Designing a minibinder for a Mycobacteroides WXG100 protein

The target is a WXG100 family protein from Mycobacteroides, associated with type VII secretion; the sequence may be one domain of it. The site is a long, mostly helical surface with aromatic and aliphatic side chains among polar ones.

Target sequence: MTERKYNLGEMGEFISYLTKQETALKDAAQQVKKAAEGILSEYTGKGADAFRDTQQQWQQAFEKHVESLGTMRKRITIARDNYQKAETANSQMHS

Starting binder, 73 residues in two main helices: MSIENRLRIKQLKKAAEPAQLKFIRLLKRYYKFEDKTIQDDSGRSDDGDYRSETSFTDEFFDFLAFDALFMVL

The predicted pose of the binder on its target:
């Protein structure tokens, strides 16, 4: 039987990793926005409007997904804090 | 479509595709870590569509249709 096992250090490392990746994703979204603006600076009309709408929808969706990753990261943070409290309580009970 | 626009679309894809793939990989890694380290909770359904890779992929791949939009420019 395999039990779920946690490691407070590993959880902390994963939280830091997610934070860095969220920042990198935000930077990538800005690079996509800049590239799209460069294209739109040369074109007008119905095709350019459709491209702009698609880019804005992608931008909105991508940024919302990055925000959701932040919420999910906070769940790991809360879990780590709870495990730390439980380990502290268990240690005090046995001492 | 002009050569210049083809290059700009290529640059746009080079920025967008790795970002989307990174997000997908991060999401998979998050759920794998969560399943190992966090007790199950029925209240996690607010991220429910992310467990379906197809639904997430379809949402992002609309962006990759930029080439089709440029056929009308």
């Amino acid at each position: 039987m395999t039990e779920r096992k946690y490691n407070l250090g590993e959880m902390g490392e994963f939280i830091s990793y997610l934070t860095k990746q969220e920042t990198a994703l935000k930077d990538a979204a800005q690079q996509v926005k800049k590239a799209a603006e460069g294209i739109l600076s040369e074109y007008t009309g119905k095709g350019a409007d459709a491209f702009r709408d698609t880019q804005q929808q992608w931008q909105q969706a991508f940024e919302k997904h990055v925000e959701s990753l932040g919420t999910m990261r906070k769940r790991i943070t809360i879990a780590r804090d709870n495990y730390q409290k439980a380990e502290t309580a268990n240690s005090q009970m046995h001492s | 479509m002009s050569i210049e626009n083809r290059l700009r679309i290529k640059q746009l894809k080079k920025a967008a595709e790795p970002a989307q793939l990174k997000f997908i990989r991060l999401l998979k890694r998050y759920y794998k870590f969560e399943d190992k380290t966090i007790q199950d909770d029925s209240g996690r359904s607010d991220d429910g569509d992310y467990r379906s890779e197809t639904s997430f992929t379809d949402e992002f791949f609309d962006f990759l249709a930029f080439d089709a939009l440029f056929m009308v420019l």

All structures and binding outcomes here are computational estimates, and none has been measured. Every mutation is in the binder. Each design is built on and compared with the current lead, initially the starting binder.

Design 1. What does Ala16Phe/Thr37Asp/Asp46Glu do? Ala16 lies against target Val32 and Trp58, Thr37 makes a backbone hydrogen bond to target Tyr83, and loop residue Asp46 grazes target Arg75. Prediction: affinity is much lower, and the mutations are dropped. No reliable binding arrangement emerges. A phenyl ring may not fit where alanine sat, though either acidic change could also contribute.

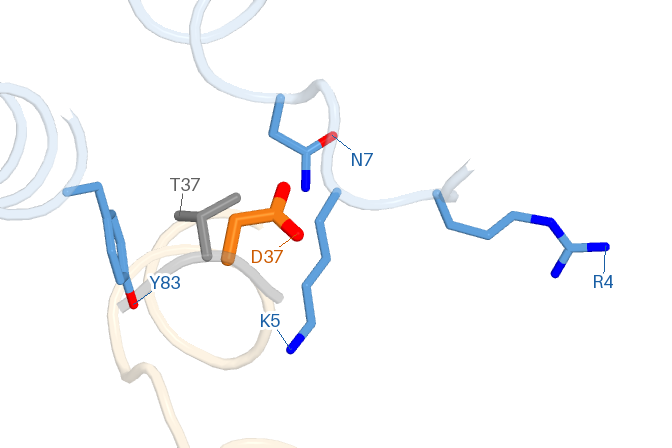
Thr37Asp near target Lys5, Asn7 and Tyr83, with the old side chain gray, the new one orange and target residues blue. The close-ups each come from a single predicted structure, whose polar contacts are dashed; the text counts only contacts that most of the models share.

Design 2. How does Phe33Ile/Gln39Tyr/Leu69Tyr compare? Phe33 nestles among target Glu10, Met11, Phe14 and Ile76, Gln39 brushes target Tyr83, and Leu69 rests on target Thr54. Prediction: this is expected to be a weaker binder, so the current lead stays. Its position on the target is uncertain. Isoleucine may fill the largely nonpolar patch less well than a flat ring, but that change is not tested alone.

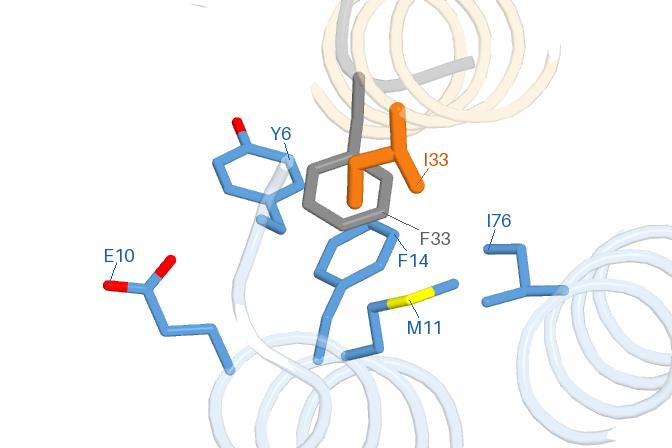
Phe33Ile with target Glu10, Met11, Phe14 and Ile76.

Design 3. What follows from Tyr30Glu/Phe63Leu/Leu69Ile? Tyr30 touches target Met72 and Ile76 and hydrogen-bonds to the Met72 backbone. In the binder's second helix, Phe63 meets target Trp58 and Leu69 meets target Thr54. Prediction: the set is predicted to destabilize the complex greatly and is discarded. The binder finds no dependable placement. Putting a charge against nonpolar residues is a plausible cost, as is losing the Phe63 ring.

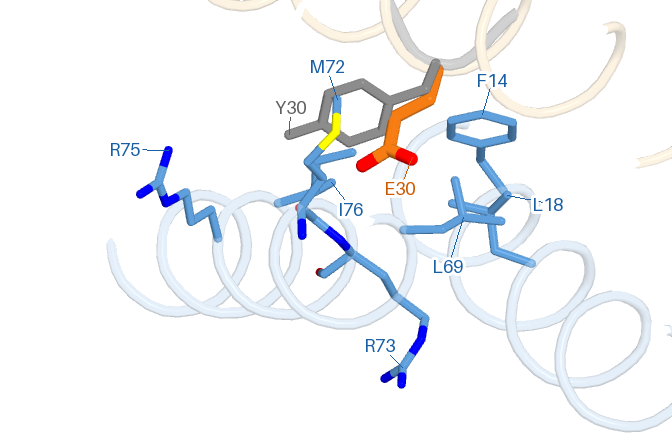
Tyr30Glu with target Phe14, Met72, Arg75 and Ile76.

Design 4. What happens with Tyr30Phe/Glu59Trp/Leu73Asn? Tyr30 has the same contacts with target Met72 and Ile76, Glu59 skims target Ala61 and His65, and the terminal Leu73 lies against target Gly47. Prediction: the modelled interaction gets weaker, and the current lead stands. Again there is no trustworthy complex to inspect. Phenylalanine keeps the ring but lacks the hydroxyl, which may matter, although the other mutations could equally be responsible.

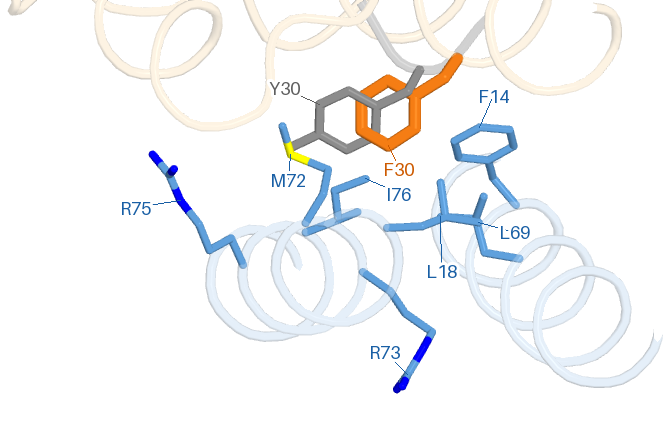
Tyr30Phe with target Phe14, Leu69, Met72 and Ile76.

Design 5. Does Ile38Leu/Leu69Lys change anything? Ile38 sits against target Ile76 and Ala79, and Leu69 against target Thr54. Prediction: affinity is about the same, and neither mutation is kept. Leu38 only grazes its neighbours, Lys69 just reaches target Gln57, and the hydrogen bonds from binder Tyr30 and Thr37 disappear. Binder Phe66 gains contact with target Trp58, perhaps offsetting these losses.

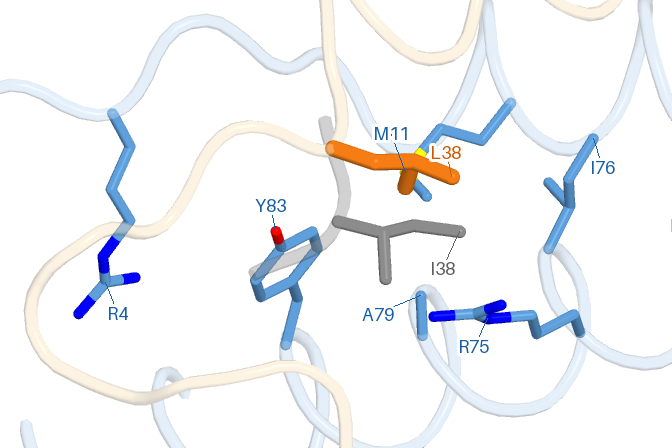
Ile38Leu with target Met11, Ile76, Ala79 and Tyr83.

Design 6. What is the effect of Lys36Tyr/Thr37Met/Phe70Val? Lys36 brushes target Lys5, Thr37 has its backbone hydrogen bond to target Tyr83, and Phe70 leans on target Phe51. Prediction: the modelled interaction is essentially unchanged, so the current lead remains. The binder shifts, with Met37 settling against target Tyr6 and Met11, Tyr36 staying peripheral and Val70 making no lasting contact. Nonpolar contact gained in one place may balance that lost in another.

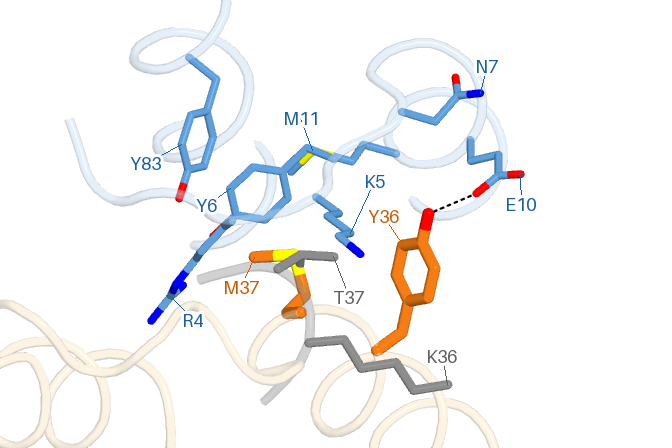
Thr37Met and Lys36Tyr with target Lys5, Tyr6, Glu10 and Met11.

Design 7. How does Arg29Asp/Ile38Leu/Phe66Lys fare? Arg29 lies along target Phe14 and Tyr17 and hydrogen-bonds to the latter. Ile38 touches target Ile76 and Ala79, and Phe66 touches target Phe51 and Thr54. Prediction: affinity stays roughly level, and the set is not adopted. In a shifted complex, Asp29 still hydrogen-bonds to target Tyr17, while Leu38 and Lys66 lose steady contact. Binder Phe70 reaches target Trp58, which may partly compensate.

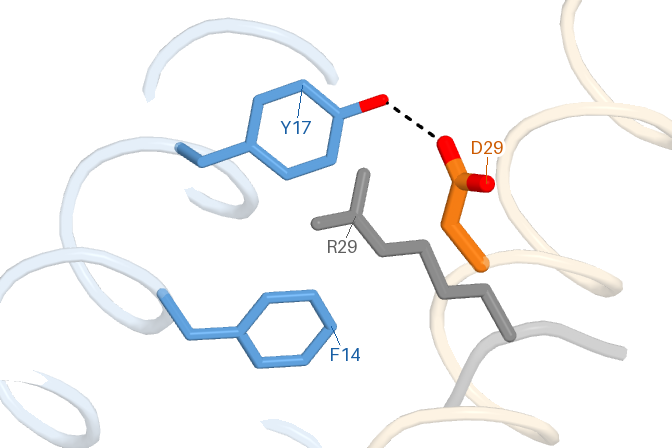
Arg29Asp with target Phe14 and Tyr17.

Design 8. What does Leu12Phe/Asp67Phe/Leu73Gln do? Leu12, in the first helix, touches target Ala36 and Phe51. Asp67 has no consistent partner, and Leu73 lies against target Gly47. Prediction: affinity increases, and this becomes the current lead. The binder repositions, and Phe12 spreads across target Val32, Ala36, Phe51, Gln55 and Trp58, while Phe67 and Gln73 make no steady contact. Fuller filling of this hydrophobic patch is the likeliest explanation, though Phe12 is not tested alone.

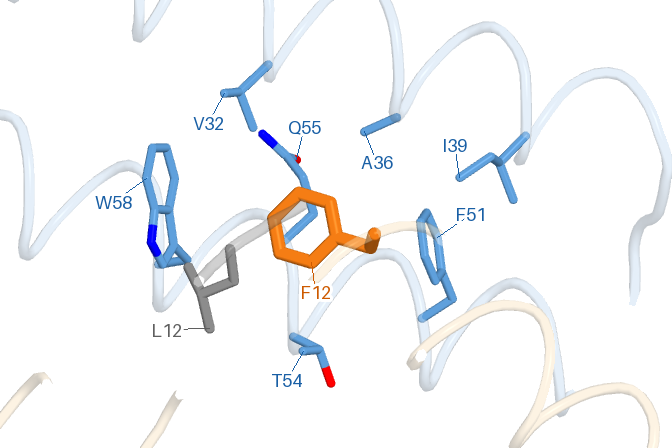
Leu12Phe with target Val32, Ala36, Phe51 and Trp58, the old binder overlaid on the new pose.

Design 9. What comes of Thr37Phe/Phe66Lys? In the current lead, Thr37 touches target Tyr6, and Phe66 touches target Trp58 and Ala61. Prediction: the pair is predicted to stabilize the complex and is carried forward. After another shift, Phe37 contacts target Lys5, Tyr6 and Tyr83, while Lys66 only skims target Thr54. Binder Phe12 also reaches target Ile39. A ring at position 37 plausibly suits the neighbouring tyrosines, but the repositioning could matter too.

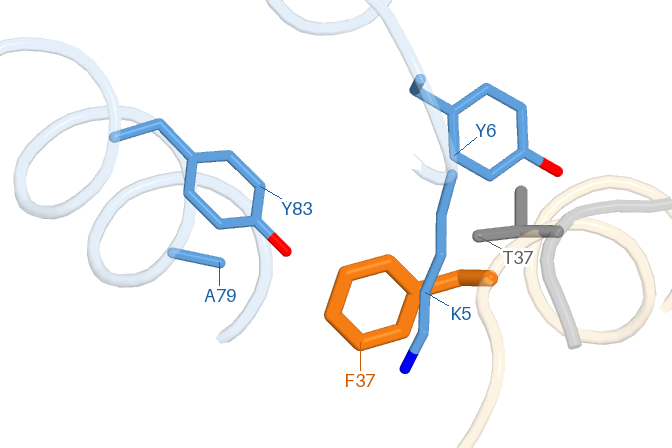
Thr37Phe with target Lys5, Tyr6, Ala79 and Tyr83.

Design 10. What happens with Phe23Leu/Lys36Arg? Phe23 sits mid-interface among target Leu25, Phe62, His65 and Leu69, while Lys36 lightly touches target Lys5, Tyr6 and Glu10. Prediction: this is expected to be a far weaker binder and is set aside. No convincing bound arrangement is found. Leucine keeps the nonpolar character and arginine keeps the charge, so simple chemistry does not say which is responsible.

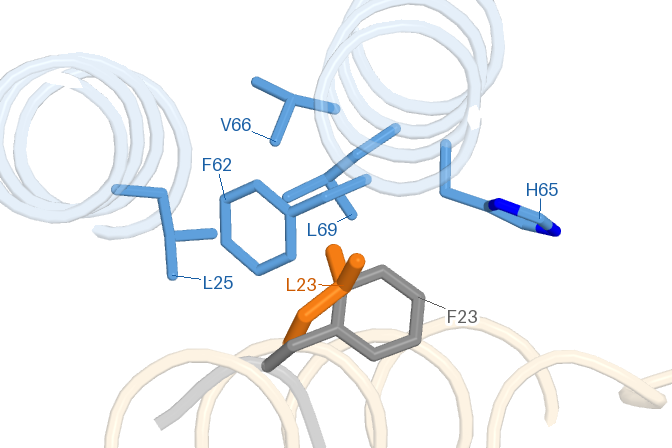
Phe23Leu with target Leu25, Phe62, His65 and Leu69.

Design 11. How does Phe56Val/Phe70Ala/Met71Leu compare? All are in the second helix. Phe56 meets target His65. Phe70 touches target Ala50 and Thr54 and makes a backbone hydrogen bond to target Tyr43, and Met71 touches target Tyr43 and Phe51. Prediction: the modelled interaction gets stronger, giving a new current lead. Val56 and Leu71 keep the old partners, and Ala70 keeps the hydrogen bond while touching target Ala50 and Phe51. Binder Lys36 gains a salt bridge to target Glu10. Smaller side chains may let the helix seat more comfortably.

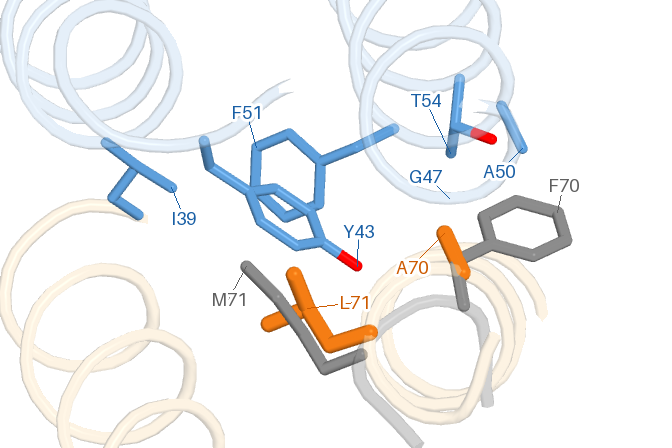
Phe70Ala and Met71Leu with target Tyr43, Ala50, Phe51 and Thr54.

Design 12. What is the effect of Lys13Leu/Phe23Leu/Leu26Thr? Lys13 has no steady target contact. Phe23 touches target Leu25, Phe62, His65 and Leu69, and Leu26 touches target Tyr17, Gln21, Leu25 and Leu69. Prediction: affinity decreases, so the current lead is retained. Leu13 finds no partner, Leu23 loses target Leu69, and Thr26 keeps only target Gln21 and Leu69. Binder Phe60 also leaves target Phe62 and His65, a loss of aromatic packing that may contribute.

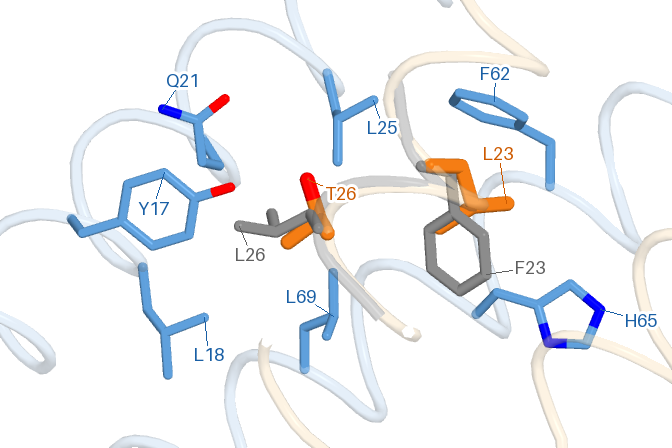
Phe23Leu and Leu26Thr with target Tyr17, Gln21, Leu25, Phe62 and Leu69.

Design 13. What follows from Asn5Val/Phe12Trp/Phe60Arg? Asn5 grazes target Tyr43, Phe12 sits among target Val32, Ala35, Ala36, Ile39 and Phe51, and Phe60 rests against target Phe62 and His65. Prediction: affinity falls sharply, and the set is rejected. The binder shifts. Val5 remains marginal, Trp12 trades target Ala35 and Ile39 for Gln55 and Trp58, and Arg60 has no steady partner. Binder Val56, Glu59 and Phe67 also lose contacts, suggesting that the second helix loosens through loss of the Phe60 ring or the bulk of tryptophan.

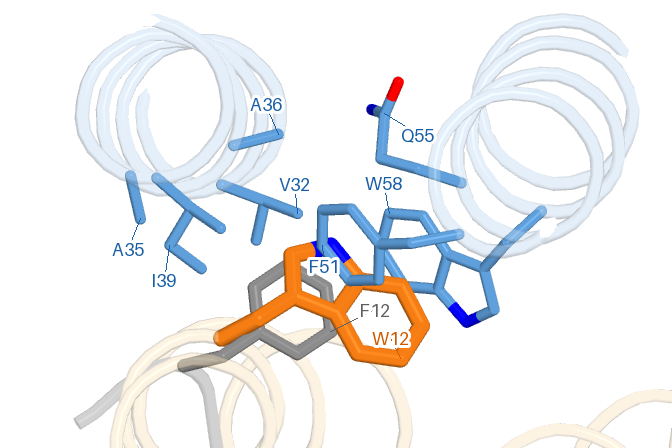
Phe12Trp with target Val32, Ala36, Ile39, Phe51 and Trp58.

Design 14. What does Lys22Leu/Lys36Arg do? Lys22 hydrogen-bonds to target Gln21 and lies along target Leu25, and Lys36 forms a salt bridge with target Glu10. Prediction: the modelled interaction gets much weaker, and both lysines stay. Leu22 touches target Ala24 and Leu25 but cannot make the side-chain hydrogen bond, which may be costly. Arg36 keeps the salt bridge, yet it also appears in design 10, so it remains a suspect for reasons its contacts do not reveal.

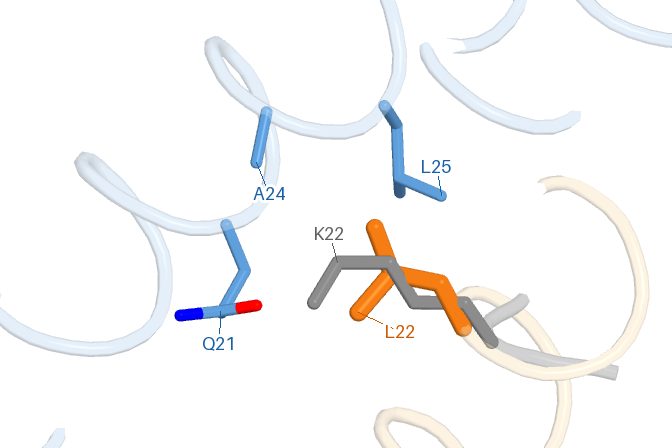
Lys22Leu with target Gln21, Ala24 and Leu25.

Design 15. How does Asn5Leu/Phe23Leu/Leu26Thr fare? Asn5 grazes target Tyr43, Phe23 touches target Leu25, Phe62, His65 and Leu69, and Leu26 touches target Tyr17, Gln21, Leu25 and Leu69. Prediction: this is expected to be a stronger binder and becomes the current lead. Leu5 lies against target Ile39 and Tyr43, and binder Arg8 regains a salt bridge to target Glu42. Leu23 and Thr26 make the same contacts as in design 12, so the opposite outcome reflects having Leu5, keeping Lys13, or both. Leucine plausibly reaches nonpolar surface that asparagine and valine miss.

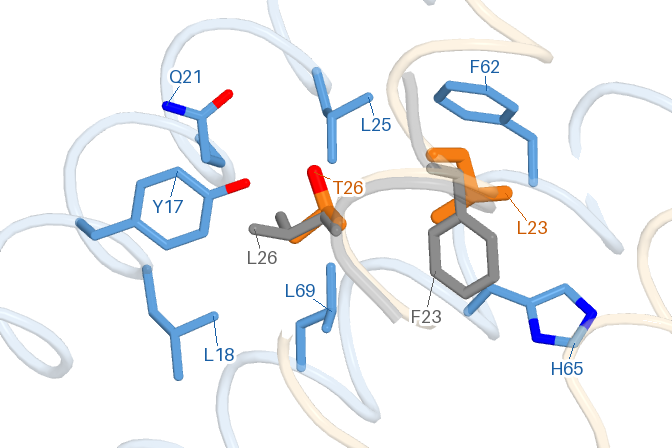
Phe23Leu and Leu26Thr with target Gln21, Leu25, Phe62, His65 and Leu69.

Design 16. What comes of Ala16Phe/Tyr30Asp/Asp40Ser? Ala16 touches target Val32, Tyr30 sits among target Phe14, Met72 and Ile76, and Asp40 has no consistent partner. Prediction: affinity is far lower, and the mutations are dropped. The complex cannot be modelled reliably. As in designs 1 and 3, crowding at position 16 or a charge at position 30 could be the cause.

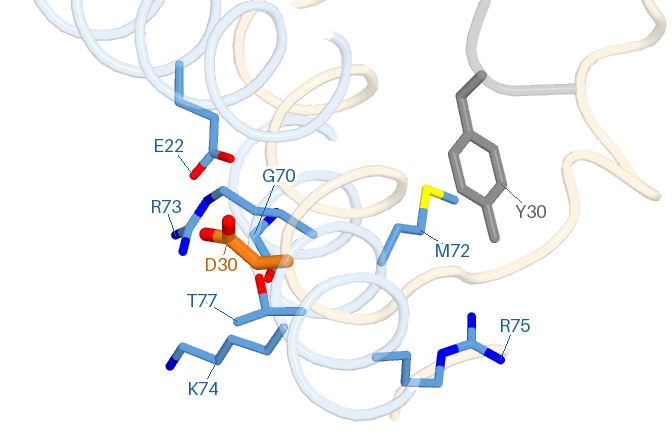
Tyr30Asp with target Met72, Arg73 and Arg75, the variant overlaid on the earlier design's pose.

The best overall is design 15, which combines its own mutations with those of designs 8, 9 and 11. Its predicted affinity is far higher than the starting binder's, and its interface is modelled with confidence.

Final sequence: MSIELRLRIKQFKKAAEPAQLKLIRTLKRYYKFEDKFIQDDSGRSDDGDYRSETSVTDEFFDFLAKFALALVQ

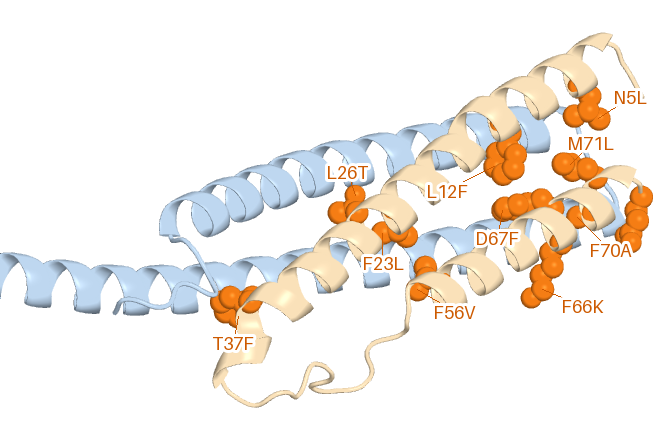
The whole final complex, with the target pale blue, the binder pale orange and side chains that differ from the start as orange spheres.

What does this target want from a binder? The predictions favor a long nonpolar interface, though no mutation is tested singly. On the first helix, they favor Leu5 against target Ile39 and Tyr43, Phe12 between target Val32 and Phe51, and a small Ala16 beside target Val32. Further along, binder Leu23 and Thr26 suffice, and aromatic Tyr30, Phe33 and Phe37 cover the region around target Met11, Phe14 and Ile76. On the second helix, Phe60, Phe63 and Phe67 gather around target Trp58, with compact Ala70 and Leu71 near target Phe51.

The favored polar pairings are binder Arg8 with target Glu42, Gln20 with target Trp58, Lys22 with target Gln21, Lys36 with target Glu10, and Glu59 with target His65. The predictions argue against sets that put a bulky ring at binder position 16, tryptophan at 12, or arginine at 36 or 60, and against those that replace Lys22, Phe33 or Tyr30, especially when Tyr30 becomes acidic.